Researcher: The target is an archaeal Peptidase S24/S26A/S26B/S26C domain-containing protein: MNPQRVQISGNSMWPTFPEGTLFTLETNPKEIKEHDLVLAIHPNSSDVKIVKRIQSINGEWVFVVGDNPDPLSSDDSHNFGPIHIDNILGICTPLME

The starting nanobody, numbered sequentially along its chain, is: QVQLVESGGGLVQAGGSLRLSCAASGFDFSTKAWGWYRQAPGKQRELVAAIYGPKVRIYADFVEGRFTISRGNAKNTVYLQMNSLSVEDTAVYYCATSDGTSGDGAFAYWGQGTQVTVSS

Computed backbone of the complex, before any changes:
Amino acid sequence: MNPQRVQISGNSMWPTFPEGTLFTLETNPKEIKEHDLVLAIHPNSSDVKIVKRIQSINGEWVFVVGDNPDPLSSDDSHNFGPIHIDNILGICTPLME
Amino acid sequence: QVQLVESGGGLVQAGGSLRLSCAASGFDFSTKAWGWYRQAPGKQRELVAAIYGPKVRIYADFVEGRFTISRGNAKNTVYLQMNSLSVEDTAVYYCATSDGTSGDGAFAYWGQGTQVTVSS
Repeated sequence: MNPQRVQISGNSMWPTFPEGTLFTLETNPKEIKEHDLVLAIHPNSSDVKIVKRIQSINGEWVFVVGDNPDPLSSDDSHNFGPIHIDNILGICTPLME
Repeated sequence: QVQLVESGGGLVQAGGSLRLSCAASGFDFSTKAWGWYRQAPGKQRELVAAIYGPKVRIYADFVEGRFTISRGNAKNTVYLQMNSLSVEDTAVYYCATSDGTSGDGAFAYWGQGTQVTVSS
């Protein structure tokens, strides 16, 4: 796999990460944990990827959320429930802010 | 039936800019994943940039902020804005879209490519 950077748009991770923030991506991480920022496949569309924060992990199921306190700003596990760990593509780390 | 046509390639001096366009026909791809790939002679085809939904873009590390993928206002159109070009960017650039059937958003449809040549 080629090294990749992930760029977000919109406000779902505001105020932590504003529009246009770039991240490096660690694919196939050895483990994921609460508060990790992840790139994931949206459970309702394989053509859509999302960047969200892990709120909780229960077995193979991961509850992901946006950082923005406005519930209308983020399409996350509050809308579609927890996602299977196989949908987690990697851990995102912000580029030098 | 499905066709992807790239345009906007050509010869450009190092440090210059170029905008590639891709138009798809035969299906509505406005909600699908799109990607730009490139292949230089003797090298493997490699990802340059991709869009996965309204909120996420992915770029190869070598892009280093120089290129931007975007959706066009016209239906079934995407662009690659390429700035600060160098000789290493010389390649055939391909546009690709998903068909919506892959679980990982893999690209199923490919254009014929447009040549980008960067001279020193």

Modeller: None of these binders has been made or assayed, so all structures and binding effects are predictions.

Researcher: What happens with Ser98→Pro and Gly100→Val in the nanobody's CDR3?

Modeller: The pair is predicted to be strongly deleterious. In the starting design, Ser98 hydrogen-bonds to target Asp47, and Gly100 brushes target Ser46 and Asp47. The variant has no reliable placement on the target. Proline removes the hydroxyl and valine adds bulk, so either could be responsible. The starting design remains the incumbent, the design to beat.

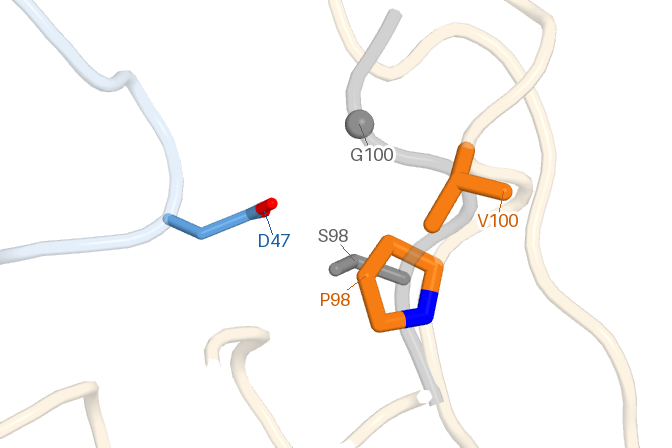
Ser98→Pro and Gly100→Val, overlaid on the incumbent's pose near target Asp47, with old side chains gray, new ones orange and target residues blue. Dashes in these pictures mark polar contacts in a single prediction; the text goes by what most predictions agree on, which may be fewer bonds.

Researcher: What about Thr31→Lys in CDR1 with Tyr52→Arg in CDR2?

Modeller: That is expected to reduce affinity sharply. Thr31 only grazes target Asp47, but Tyr52 rests against target Val48 and Lys49 and shares a backbone hydrogen bond with the latter. No dependable complex emerges for the variant. Arginine beside that lysine might be repelled, though its effect is not isolated.

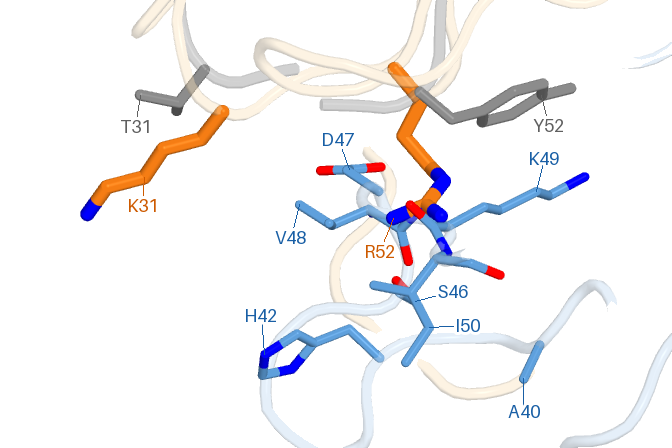
Tyr52→Arg and Thr31→Lys, overlaid on the incumbent's pose, with target residues including Asp47, Val48 and Lys49.

Researcher: And Arg57→Lys with Tyr59→Asn, both in CDR2?

Modeller: This variant comes out far behind in the prediction. Arg57 and Tyr59 pair their backbones with target Gln7 and Arg5 respectively, and Tyr59 also lies against Gln7. The new binding geometry is uncertain, but the small asparagine may be a poor replacement for the ring's broad surface.

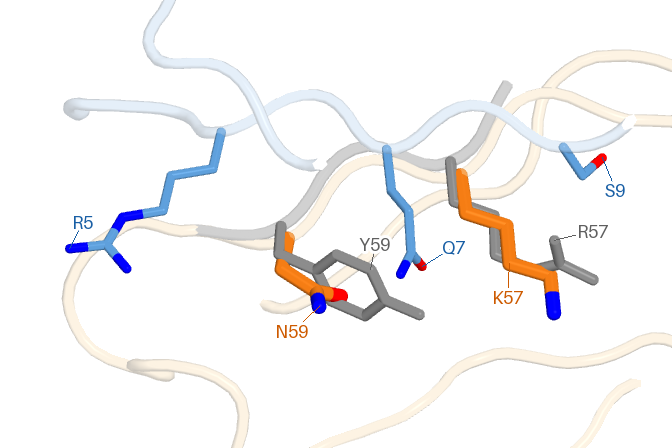
Tyr59→Asn and Arg57→Lys, overlaid on the incumbent's pose beside target Arg5, Gln7 and Ser9.

Researcher: What does Gly100→Asn do alone?

Modeller: It is expected to hurt badly. The glycine's faint contact with target Ser46 and Asp47 does not explain so large an effect, and the variant cannot be placed with confidence. The loop may need glycine's small size or unusual backbone freedom.

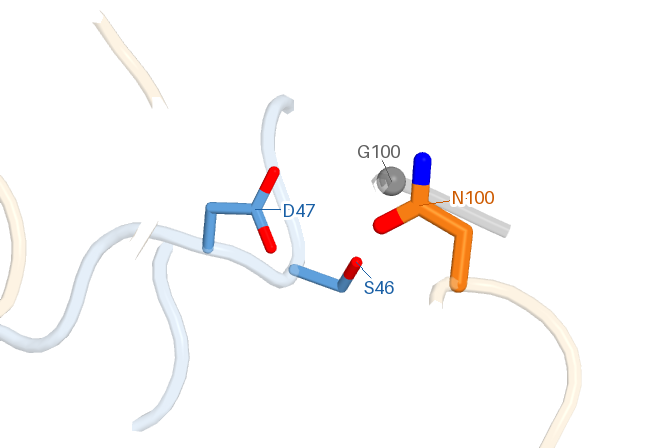
Gly100→Asn, overlaid on the incumbent's pose near target Ser46 and Asp47.

Researcher: How does Arg57→Gln fare with Gly103→Asp in CDR3?

Modeller: The combination is predicted to be highly deleterious. In the incumbent, Arg57 bonds to target Gln7 through the backbone and Gly103 skims target Ser46; the variant's contacts are unresolved. Both substitutions make the nanobody more negative, which might suit a site containing target Asp47 and Asp86 poorly.

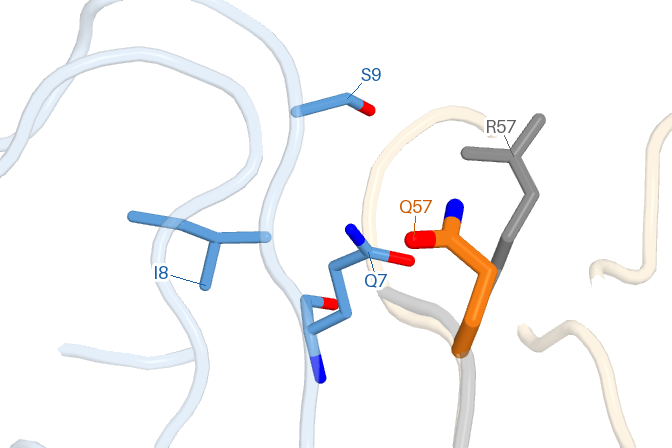
Arg57→Gln with target Gln7, Ile8 and Ser9.

Researcher: What about Ser30→Glu in CDR1 with Gly100→Ser?

Modeller: Affinity is expected to fall steeply. Ser30 has no consistent target contact, Gly100 sits lightly against target Ser46 and Asp47, and the variant lacks a trustworthy bound structure. This fits a need for glycine at 100, although the glutamate could contribute.

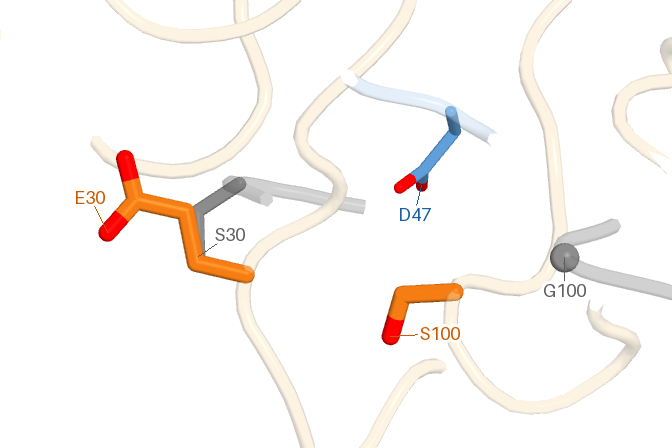
Gly100→Ser and Ser30→Glu, shown with target Asp47.

Researcher: And Arg57→His with Tyr59→Gln?

Modeller: These fall well behind in the prediction. Whether the backbone bonds to target Gln7 and Arg5 survive is unclear, because no convincing arrangement emerges. Losing the tyrosine ring against Gln7 is a plausible cost, inseparable here from the histidine's effect.

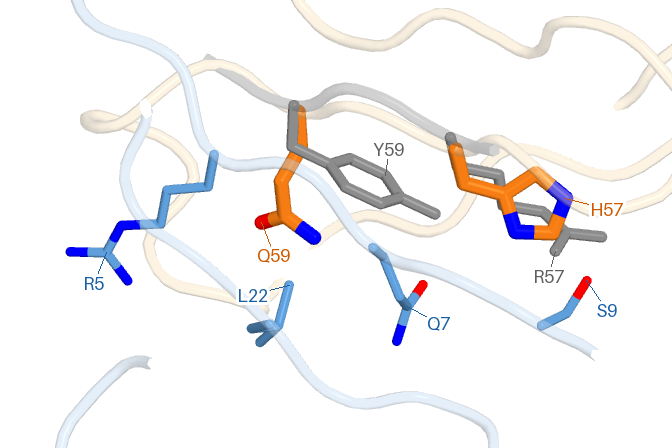
Tyr59→Gln and Arg57→His, overlaid on the incumbent's pose with target Arg5, Gln7, Ser9 and Leu22.

Researcher: What comes of Val56→Gln in CDR2 with Gly103→Gln?

Modeller: They are expected to hurt greatly. Val56 nestles against target Lys49 and Ile50, whereas Gly103 hardly reaches target Ser46. The variant's position is uncertain. A longer, polar side chain may fit badly where valine meets those hydrocarbon surfaces, but either glutamine could matter.

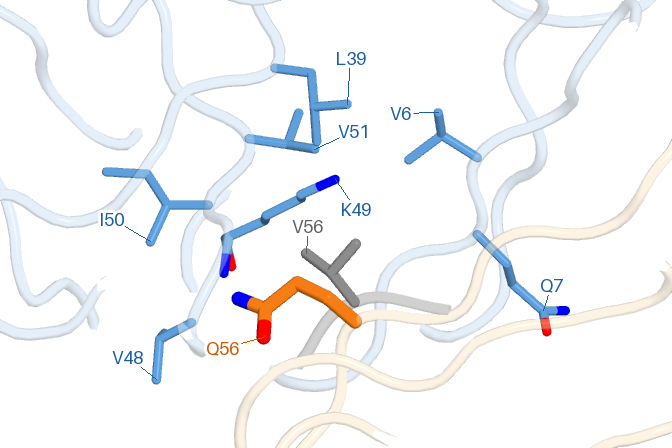
Val56→Gln, overlaid on the incumbent's pose among target residues including Leu39, Lys49 and Ile50.

Researcher: How about Tyr59→Thr with Ser98→Arg?

Modeller: A strongly deleterious effect is predicted. The substitutions remove both the ring lying against target Gln7 and the serine bonded to target Asp47. Arginine could in principle pair with aspartate, but it may be too long here, and there is no reliable complex to settle that.

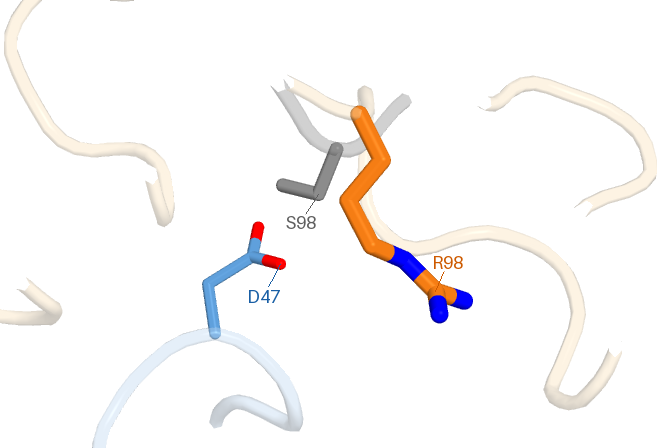
Ser98→Arg, overlaid on the incumbent's pose near target Asp47.

Researcher: What about Lys32→Arg in CDR1 with Arg57→Lys?

Modeller: This is predicted to be beneficial, and both substitutions carry forward into a new incumbent. Lys57 keeps the backbone bond to target Gln7. Arg32 only brushes target Asp47, where Lys32 makes a salt bridge, and binder Tyr52 loses its packing against target Val48, so the contacts do not explain the gain. Lysine at 57 is acceptable in this setting, which casts suspicion on Tyr59→Asn in the earlier pairing.

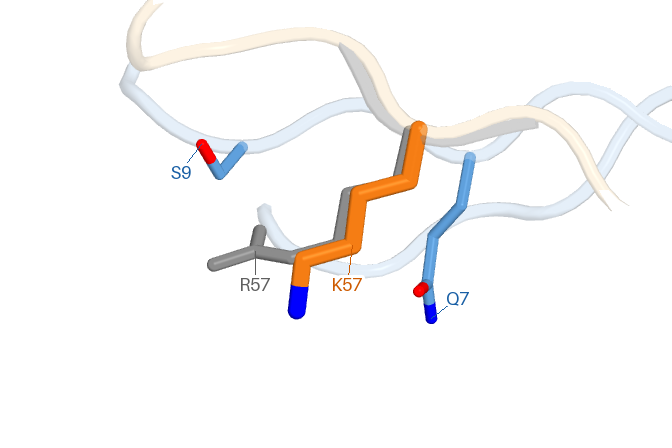
Arg57→Lys beside target Gln7 and Ser9.

Researcher: On that background, what does Thr31→Arg do?

Modeller: It is expected to reduce affinity substantially. Either residue just grazes target Asp47, but the variant loses the backbone bond between binder Tyr52 and target Lys49. The bulky arginine may act indirectly by shifting how the neighbouring CDR2 sits.

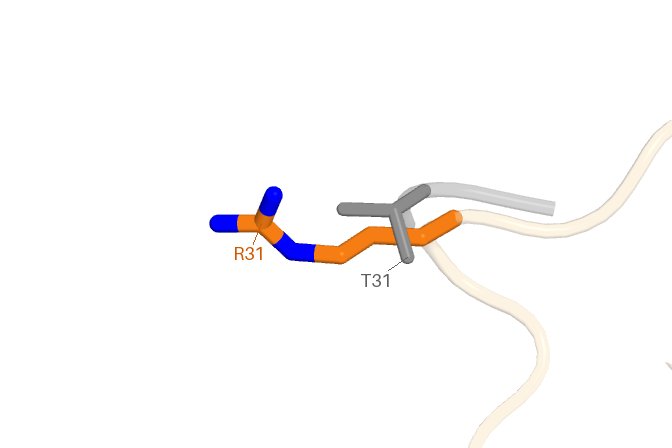
Thr31→Arg, with no target residue near enough to be drawn.

Researcher: And Tyr52→His with Gly100→Glu?

Modeller: The prediction puts them far behind the incumbent. There, Tyr52 leans on target Lys49 and bonds to its backbone, while Gly100 skirts target Ser46 and Asp47. The variant gives no dependable geometry. Glutamate replaces the apparently sensitive glycine and could repel Asp47, and histidine's smaller ring may also cost something.

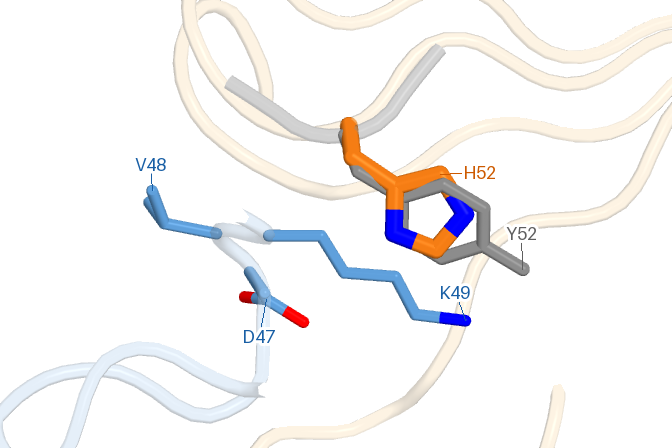
Tyr52→His, overlaid on the incumbent's pose with target Asp47, Val48 and Lys49.

Researcher: What if Thr31→Arg accompanies Tyr52→Gln?

Modeller: Together they are predicted to be severely deleterious. Gln52 retains the backbone bond and packing with target Lys49 and adds a hydrogen bond to it, while the backbone of binder Thr101 gains one to target Ser46. Position 31 still scarcely meets target Asp47. Since Thr31→Arg is expected to hurt alone, glutamine cannot be blamed, but the added bonds do not rescue the pair.

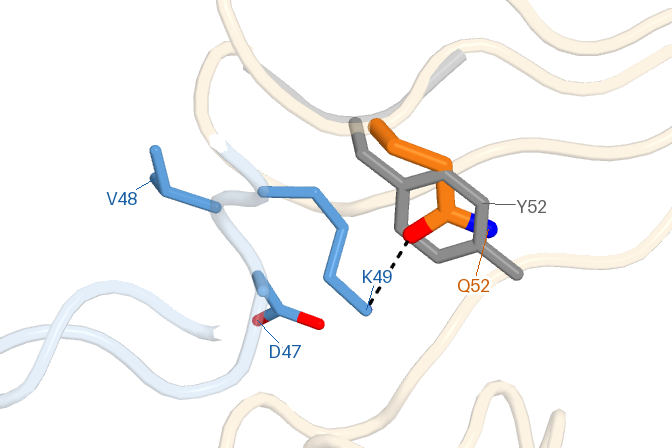
Tyr52→Gln beside target Asp47, Val48 and Lys49.

Researcher: How does Lys55→Asp in CDR2 fare with Gly103→Arg?

Modeller: The pair is expected to enhance affinity, and this variant becomes the incumbent. Asp55 preserves the backbone bond to target Ser9. Arg103 keeps light contact with target Ile41 and Ser46 and now just reaches target Asp86. Binder Tyr52 and Val56 gain packing against target Val48 and Leu39 respectively, though binder Pro54 loses its bond to Ser9. Better charge matching, near the target's lysines and its Asp86, is a possible reason, but neither substitution can take sole credit.

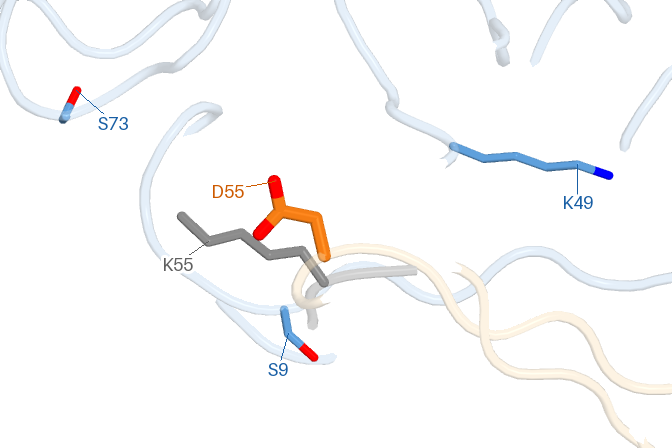
Lys55→Asp with target Ser9, Lys49 and Ser73.

Researcher: What about Asp55→Ile with Val56→Thr?

Modeller: They come out far behind in the prediction. Ile55 keeps the backbone pairing with target Ser9, and both it and binder Pro54 gain hydrogen bonds to that serine. Thr56 stays against target Lys49 and bonds to its backbone, but loses valine's packing with target Leu39 and Ile50. The extra bonds apparently cannot offset the lost hydrophobic contact, the lost negative charge, or both.

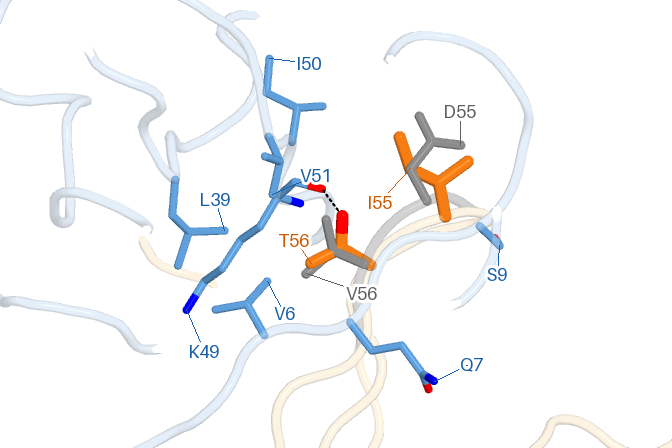
Val56→Thr and Asp55→Ile among target residues including Ser9, Leu39, Lys49 and Ile50.

Researcher: And Asp55→Glu alone?

Modeller: That is expected to help, and Glu55 joins the incumbent. The backbone bond to target Ser9 remains, and a salt bridge forms with target Lys52. With the charge unchanged, the likely explanation is that glutamate's extra methylene brings the carboxylate within reach of the lysine.

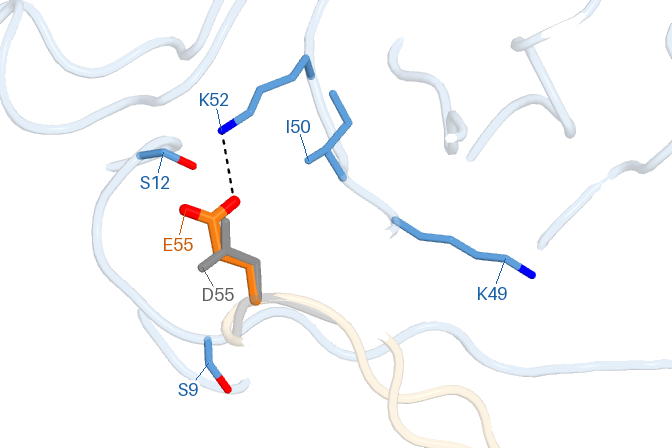
Asp55→Glu with target Ser9, Ser12, Lys49, Ile50 and Lys52.

Researcher: What happens with Arg32→Lys plus Gly53→Arg in CDR2?

Modeller: A large reduction in affinity is expected. Lys32 regains its salt bridge with target Asp47. Where Gly53 only brushes target Asp47 and Val48, Arg53 presses against Val48 and pairs with the backbone of target Asp47 and Lys49. Binder Ala33 and Tyr52 gain contacts there too. However, Tyr52 loses its backbone pairing with Lys49, binder Glu55 its bridge to target Lys52, and binder Val56 its packing with target Leu39. CDR2 may be drawn toward the Asp47 loop at the expense of more valuable contacts.

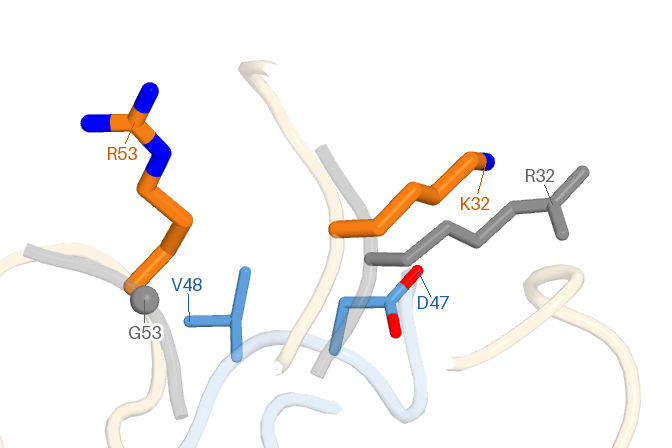
Gly53→Arg and Arg32→Lys near target Asp47 and Val48.

Researcher: How about Lys57→His with Tyr59→Asp?

Modeller: This is predicted to be strongly deleterious. Both backbone bonds, to target Gln7 and Arg5, persist. His57 adds a hydrogen bond and packing with Gln7, and binder Arg103 settles against target Ile41, but Asp59 lacks the tyrosine's packing with Gln7. Every variant replacing Tyr59 falls behind, suggesting that the ring matters, although each carries a second substitution.

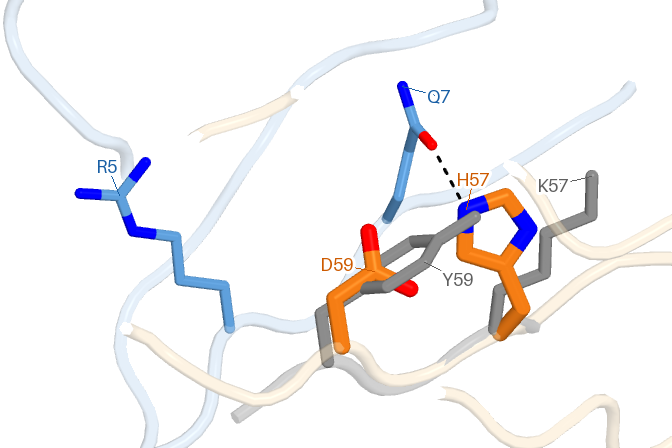
Lys57→His and Tyr59→Asp beside target Arg5 and Gln7.

Researcher: Which design is best overall?

Modeller: The incumbent carrying Lys32→Arg, Lys55→Glu, Arg57→Lys and Gly103→Arg comes out far ahead of the start in the prediction, with a confidently modelled interface. Its sequence is: QVQLVESGGGLVQAGGSLRLSCAASGFDFSTRAWGWYRQAPGKQRELVAAIYGPEVKIYADFVEGRFTISRGNAKNTVYLQMNSLSVEDTAVYYCATSDGTSRDGAFAYWGQGTQVTVSS

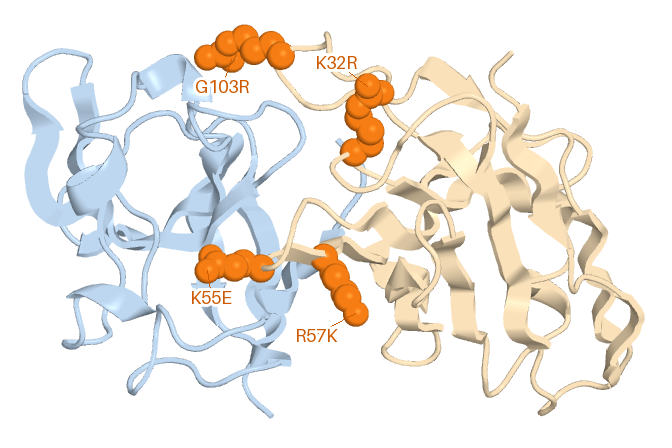
The whole final complex, with the target pale blue, the nanobody pale orange and side chains that differ from the start as orange spheres.

Researcher: What does this target want from a binder?

Modeller: The predictions favor backbone pairing along the target's N-terminal strand, with binder positions 55, 57, 59 and 61 meeting target Ser9, Gln7, Arg5 and Pro3. Around that pairing, they favor an acid at 55 long enough to reach target Lys52, a compact hydrophobic side chain at 56 against target Leu39, Lys49 and Ile50, and probably tyrosine at 59 against Gln7. Lysine serves at 57. Binder Tyr52 rests on target Lys49, binder Ile58 on target Gln4, and the framework's Asp61 forms a salt bridge with target Arg5.

In the best model, target Asp47 is held by binder Ala33 and Ser98, and target Ser46 by the backbones of binder Ser102 and Gly105. The long binder Arg103 hydrogen-bonds to target Asn87 and the backbone of target Asp86.

The predictions favor keeping glycine at 100 and avoiding arginine at 31. Less certainly, because the evidence comes from pairs, they argue against polar residues at 56, a bulky residue at 53, and replacing Tyr59 or Ser98. Extra hydrogen bonds are a poor guide here, since several variants gain them and are still expected to bind much more weakly.